How does a binder grip a patch where acidic, basic and greasy side chains sit side by side? That is the problem posed by this site on a TubC N-terminal docking domain-containing protein from Rubrobacteraceae. Our binder is a nanobody, and its three CDR loops face a mix of strand, loop and helix. All structures here are computed, so every effect on binding is a prediction, not a measurement.

Target: MNAKLLLDDLRGRGVKIETDGERLLVDAPAGVITEDLRDALIKNKTGLLKLLERERRRLEEASMRGLIIRWSEYPTWIKLHDPLTGEWHEVRASECLPGIIRTANRYYRRKDDTA

Starting nanobody: DVQLVESGGGLVQAGGSLRVSCAASGRTSSLKTMGWFRQAPGKEREFVAAIDFVVDSTYYADSVKGRFTISRDSAKNTVYLQMNSLKPEDTAVYYCAALERWAVDDIYRPEYYDYWGQGTQVTVSS

Predicted complex (target, then binder):
Amino acid sequence: MNAKLLLDDLRGRGVKIETDGERLLVDAPAGVITEDLRDALIKNKTGLLKLLERERRRLEEASMRGLIIRWSEYPTWIKLHDPLTGEWHEVRASECLPGIIRTANRYYRRKDDTA
Amino acid sequence: DVQLVESGGGLVQAGGSLRVSCAASGRTSSLKTMGWFRQAPGKEREFVAAIDFVVDSTYYADSVKGRFTISRDSAKNTVYLQMNSLKPEDTAVYYCAALERWAVDDIYRPEYYDYWGQGTQVTVSS
Repeated sequence: MNAKLLLDDLRGRGVKIETDGERLLVDAPAGVITEDLRDALIKNKTGLLKLLERERRRLEEASMRGLIIRWSEYPTWIKLHDPLTGEWHEVRASECLPGIIRTANRYYRRKDDTA
Repeated sequence: DVQLVESGGGLVQAGGSLRVSCAASGRTSSLKTMGWFRQAPGKEREFVAAIDFVVDSTYYADSVKGRFTISRDSAKNTVYLQMNSLKPEDTAVYYCAALERWAVDDIYRPEYYDYWGQGTQVTVSS
């Protein structure tokens, strides 16, 4: 089982998954978590912990650098503005960690012209 | 804040039955699991049973399987432990515990539970 695919599926269903470094902590709408899903989470626990920790580190690094993360005007691309260099960087969304995508989604307004 | 209050403990002869209850009050809508632990004098607190409100499943320590049943009155945020075929080895203080967050595994570990009751004494005489 690909832990990334499982994580993406769960988030698509409104499941919030976090880690305190040792446990998977899950918050979901009523009825979404079944025993089969619990078993899948247990099987993938190590992979999920690694993905969540990587995502947290990337978001912390972006925050520490002051990066601005937004959707690009080009479909399926993310734009990053590094205030230390003043440069914009564009990357394919398919190459971004989910936390980057979630950050870009938080600031989406159909048309984003801010740096 | 959540408060847990146990009741129903007492003295019973070996082979007998006893039912203990745990009533939760306060911010009870956040609770994901409630369970029972027990502690005999000089021993560590040990897992007895739990009911997981998220997946609607019950879990039992091997030493009590087939003899104890955990159940819930969802309308009252109350959990029951029906204890049958009691043995002197079941003598302990029984503690109710509750979790606010659903953790995928490790419901057996007392250090992961957020709230605890004061305990109710169960004594099984031979």

Numbering runs sequentially along each chain, with no antibody scheme. Each variant mutates the template, the best nanobody so far. The first template has no reliable docking position.

## Variant 1: V55→N, D105→E

These mutations make a CDR2 valine polar and lengthen a CDR3 acid, neither with a known partner. The result is a predicted loss. The complex remains too uncertain to say why.

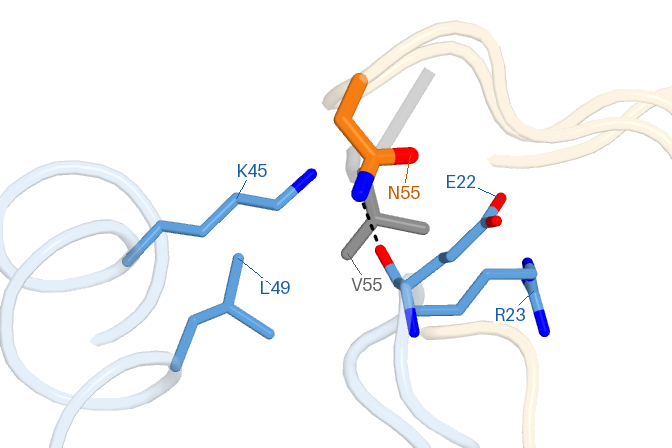
V55→N near target E22, R23 and K45, with the old binder overlaid on the new pose (old side chain gray, new orange, target blue). Each close-up shows one of several predicted models, with close polar atoms joined by dashes; the text counts only contacts that most of the models share.

## Variant 2: V54→I, Y59→R, R101→H

Two CDR2 residues and one in CDR3 change, again with no contacts to go on. Together they are predicted to be harmful. No settled pose emerges to explain it.

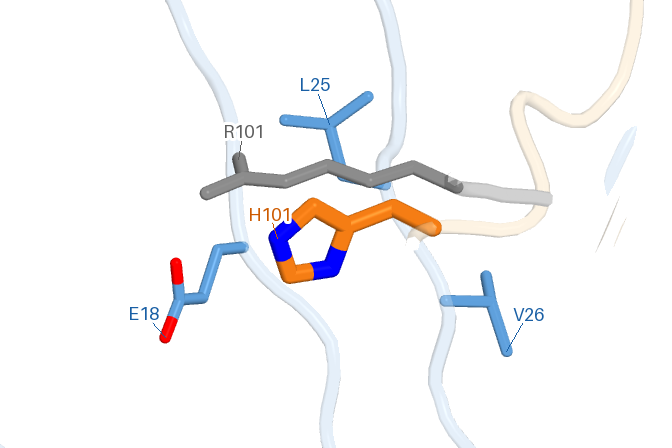
R101→H beside target E18, L25 and V26.

## Variant 3: A103→S, E111→K

CDR3 gains a hydroxyl and reverses a charge, at positions without established contacts. The pair is expected to enhance affinity greatly, and becomes the template.

A defined complex appears. S103 hydrogen-bonds to the backbone of target L24, and K111 forms a salt bridge with target E22, which the old glutamate would probably repel. Either mutation, or both, may be responsible.

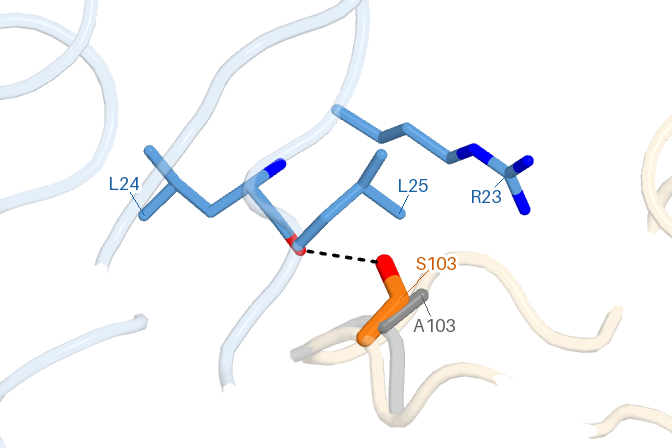
A103→S beside target R23, L24 and L25.

## Variant 4: R101→F, S103→R

Binder R101 pairs with target E18 and rests against L25, while S103 holds the target's L24 backbone. Replacing both brings a large predicted loss.

The pose becomes unreliable. Phenylalanine cannot form a salt bridge, and arginine may be too bulky so near the target's strand.

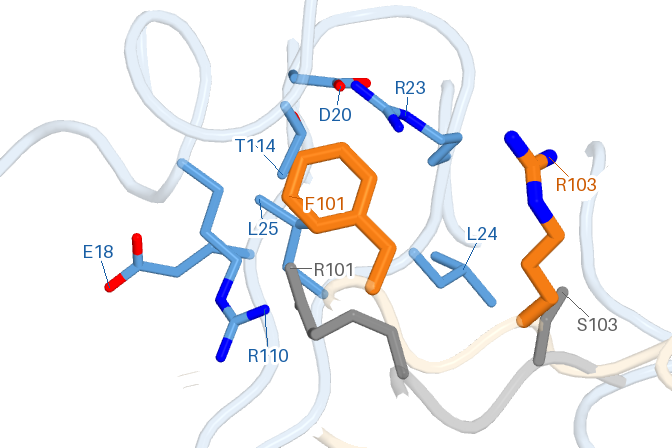
R101→F and S103→R near target E18, R23, L24 and L25.

## Variant 5: S103→L, D106→N

Besides the backbone-binding serine, this changes D106, which touches target R23 and pairs with K45. The variant is predicted to destabilize the complex severely.

No dependable contacts remain. Leucine lacks serine's hydroxyl and asparagine lacks the charge, but their effects cannot be separated here.

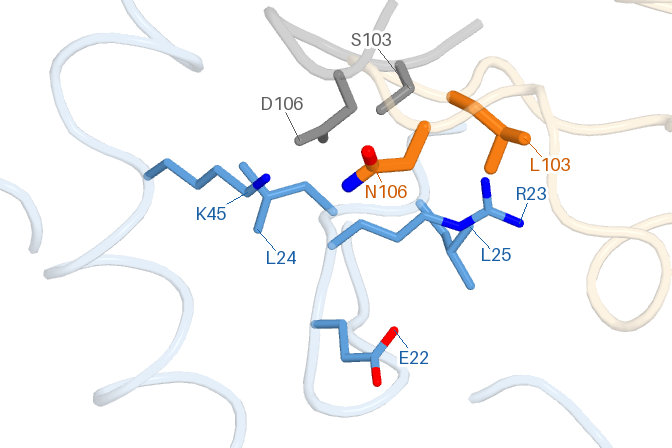
S103→L and D106→N near target R23, L24 and K45.

## Variant 6: M34→V, E100→N

Neither M34 in CDR1 nor E100 in CDR3 holds a lasting contact with the target. Predicted binding is essentially unchanged, and the template stays. The replacements also make no contact, which probably explains the tolerance.

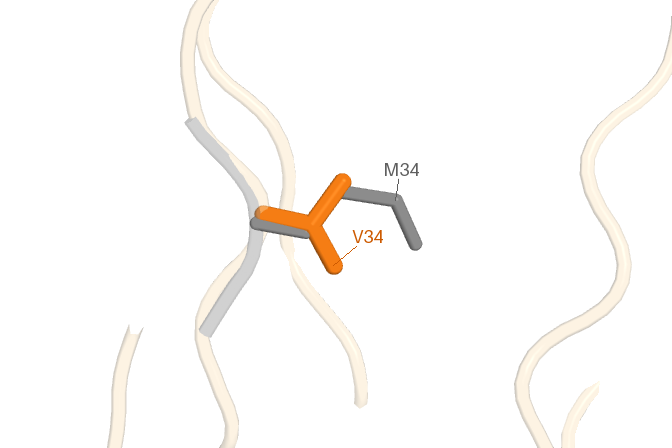
M34→V, with no target residue near enough to show.

## Variant 7: S103→R, D105→E, Y112→H

S103 changes alongside D105, which meets target I42 and K45, and Y112, which hydrogen-bonds to target E22 and lies against R23. Affinity is expected to fall sharply.

The docking turns uncertain. Even the conservative D105→E shifts a charge outward, though any of the three could be at fault.

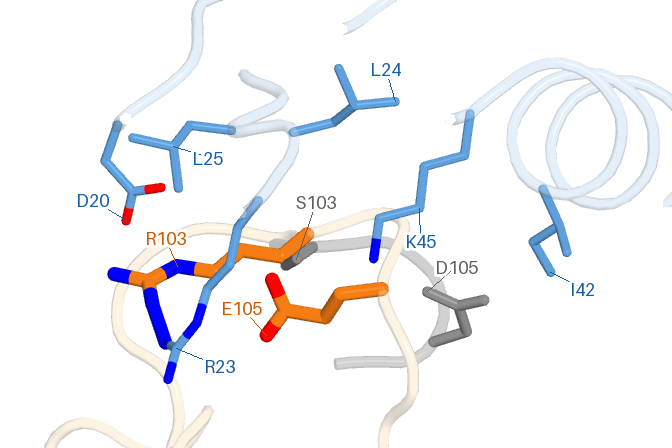
S103→R and D105→E near target R23, L24, I42 and K45.

## Variant 8: R101→V, S103→E

The partners of target E18 and the L24 backbone become a small hydrophobe and an acid. This is predicted to be very harmful.

Again the pose dissolves. With positive, negative and nonpolar replacements all faring badly, position 103 may need a small side chain, although it has never changed alone.

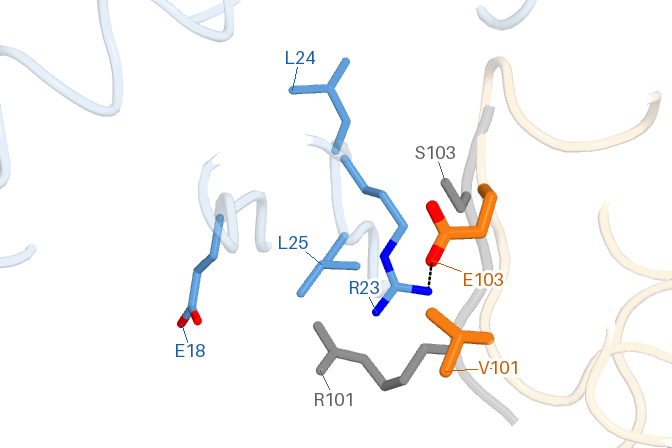
R101→V and S103→E beside target E18, R23, L24 and L25.

## Variant 9: W102→A, S103→G, R109→Q

Binder W102 nestles among target V26, I33, R38 and L41, and shares a backbone hydrogen bond with V26. S103 binds the target's L24 backbone, and R109 pairs with its E22. Changing all three gives a large predicted loss.

The nanobody no longer docks convincingly. Losing the tryptophan's broad hydrophobic surface is a plausible cause, and glycine may also loosen the loop.

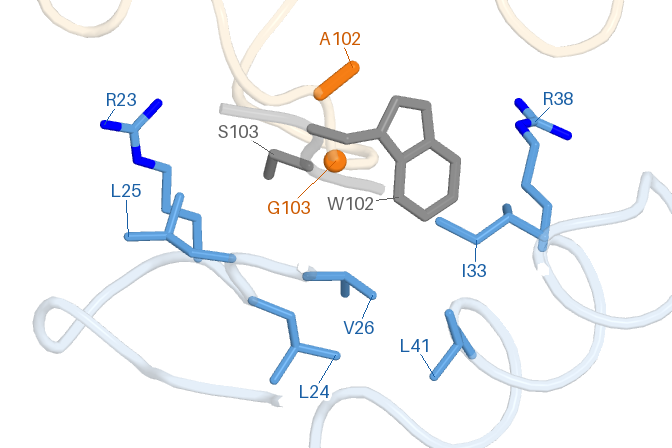
W102→A and S103→G overlaid on the earlier pose, near target L24, V26, I33, R38 and L41.

## Variant 10: M34→V, D106→T

The noncontacting M34 changes along with D106, the neighbor of target R23 and K45. This is a predicted gain, and the template takes both mutations.

T106 still touches target R23 but gives up the K45 salt bridge. Binder V104 shifts from target L24 toward R38, and D105 loses touch with target I42. V34 still contacts nothing and was part of a neutral pair earlier, so threonine is the likelier contributor, though the contacts do not explain the gain.

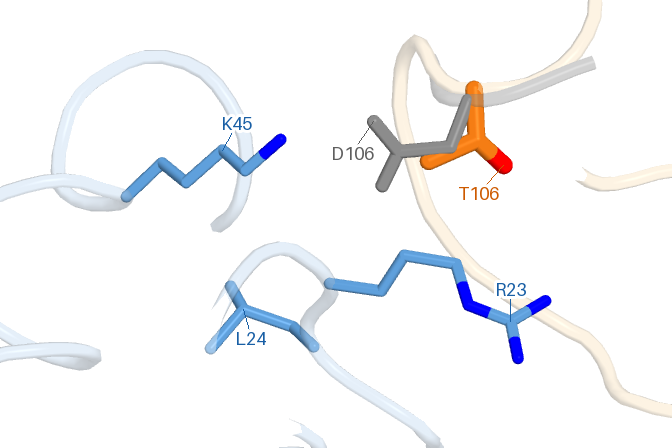
D106→T beside target R23, L24 and K45.

## Variant 11: E100→T, T106→D, K111→E

E100 has no stable partner, T106 touches target R23, and K111 pairs with target E22. The combination is expected to reduce affinity.

D106 recovers its bridge to target K45, but E111 finds no partner and S103 loses its backbone hydrogen bond. One restored salt bridge apparently cannot offset the rest.

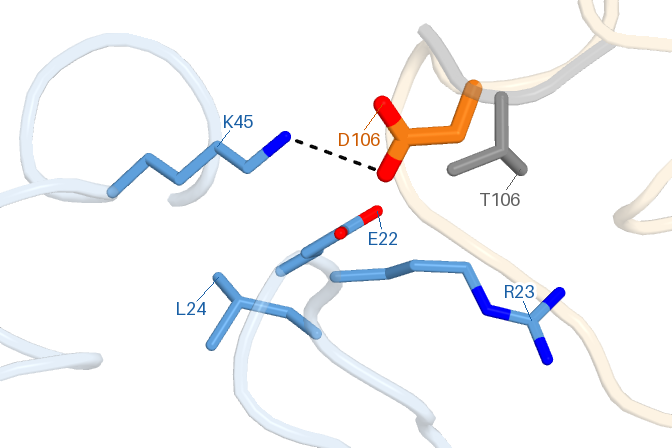
T106→D near target R23 and K45, with the old binder overlaid on the new pose.

## Variant 12: S57→Y, Y59→L

In CDR2, S57 only grazes target E35 and R38, while Y59 leans on R38 and hydrogen-bonds to it. These mutations are predicted to destabilize the complex strongly.

Y57 takes over both interactions with target R38, L59 makes none, and binder Y112 gains contact with target E22. The contacts alone do not account for such a drop; perhaps the tyrosine's exact placement matters.

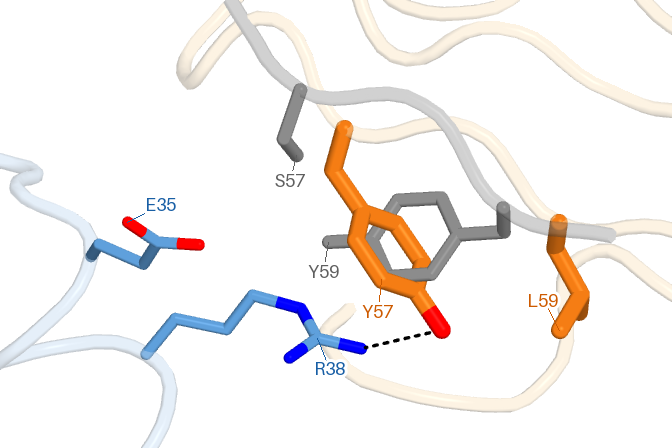
S57→Y and Y59→L beside target E35 and R38.

## Variant 13: V104→S, T106→K

Binder V104 sits against target R38, L41 and I42, and T106 against R23. A large predicted loss follows.

The pose is no longer trustworthy. Serine probably covers the hydrophobic helix poorly, and lysine would bring positive charge near target R23 and K45.

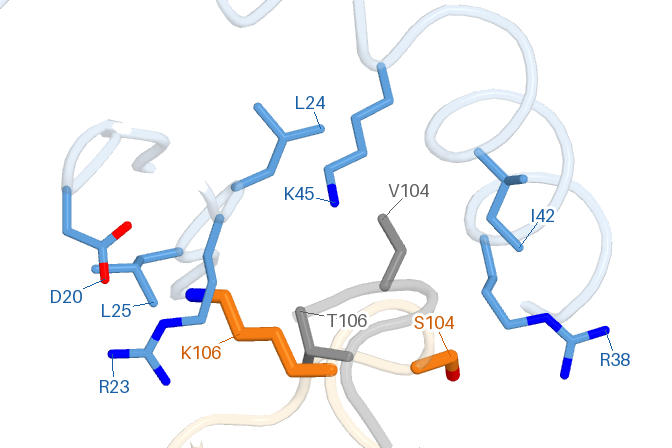
V104→S and T106→K overlaid on the earlier pose, near target R23, R38, I42 and K45.

## Variant 14: S30→I, T33→V, L99→I

S30 and T33 in CDR1 have no regular target contacts, and L99 in CDR3 just brushes target R23. The trio is predicted to be helpful and joins the template.

None of the new residues holds a contact, so the interface offers no explanation. These branched side chains might steady the loops.

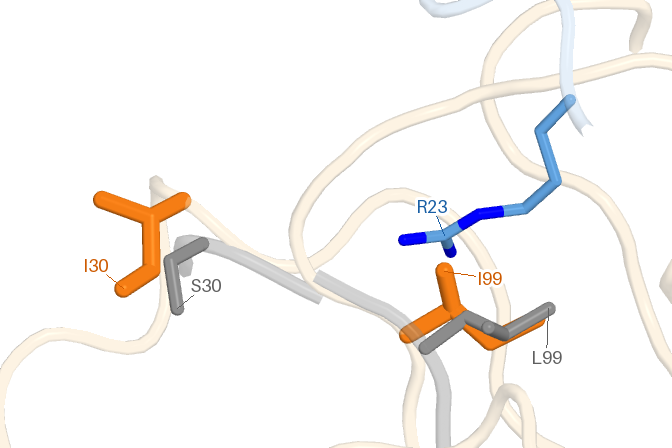
L99→I and S30→I, shown with target R23.

## Variant 15: R109→D, K111→D

In this template R109 has no persistent partner, while K111 still pairs with target E22. Making both acidic is expected to reduce affinity.

Neither aspartate engages the target. As in variant 11, an acid at 111 forfeits the salt bridge and may be repelled by target E22.

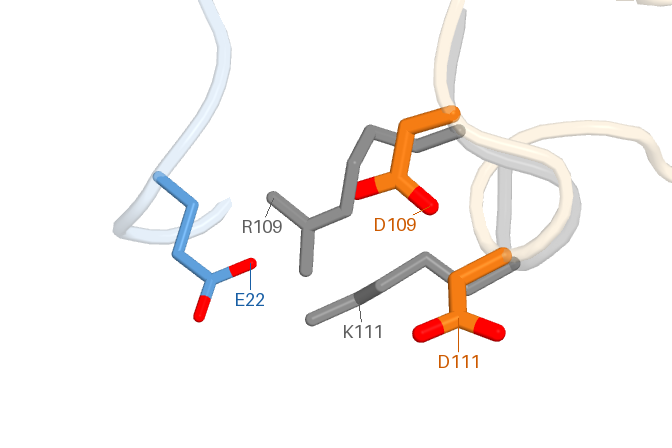
R109→D and K111→D with target E22.

## Variant 16: L31→I, I107→E

Both L31 in CDR1 and I107 in CDR3 lack sustained target contacts. The mutations are predicted to be harmless but no help, so the template stays.

E107 forms a salt bridge with target R38, and Y59 gains contact there, but D105 loses its bridge to target K45. The changes may simply cancel.

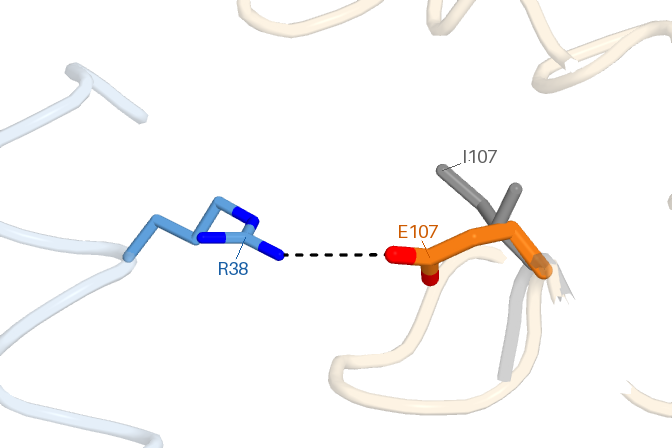
I107→E beside target R38.

## What this target wants

The best design is variant 14, carrying S30→I, T33→V, M34→V, L99→I, A103→S, D106→T and E111→K. It is a large predicted gain over the start, with moderate confidence in the modeled interface.

Final nanobody: DVQLVESGGGLVQAGGSLRVSCAASGRTSILKVVGWFRQAPGKEREFVAAIDFVVDSTYYADSVKGRFTISRDSAKNTVYLQMNSLKPEDTAVYYCAAIERWSVDTIYRPKYYDYWGQGTQVTVSS

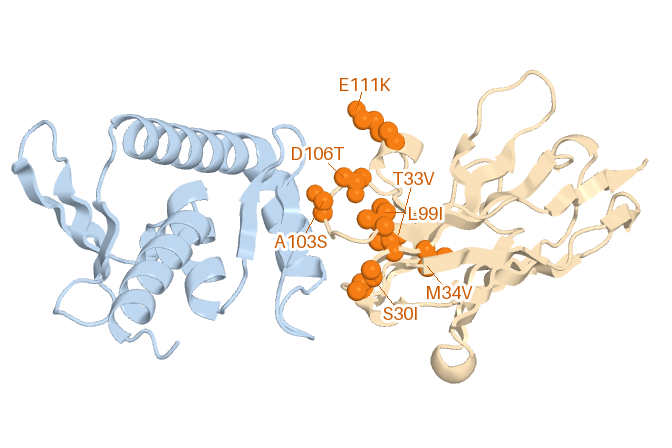
The final complex, with the target pale blue, the binder pale orange and mutated side chains as orange spheres.

The predictions favor an interface carried by CDR3, though mutations always came in groups, so individual roles are inferred. Its core is a large aromatic, W102, against target V26, I33, R38 and L41; a small hydrogen-bonding S103 at the target's L24 backbone; and a hydrophobic V104 against target L41 and I42.

Around that core, charges are matched: binder R101 to target E18, D105 to K45, and K111 to E22. Neutral T106 and aromatic Y112 lie against target R23, with Y112 also bonding to E22. From CDR2, V54 and V55 cover target I33, and Y59 hydrogen-bonds to R38.

The models argue against bulk at binder position 103, acids at 111, lysine at 106, and removing W102, V104, R101 or Y59. They also caution against chasing salt bridges, since adding one does not reliably improve predicted binding.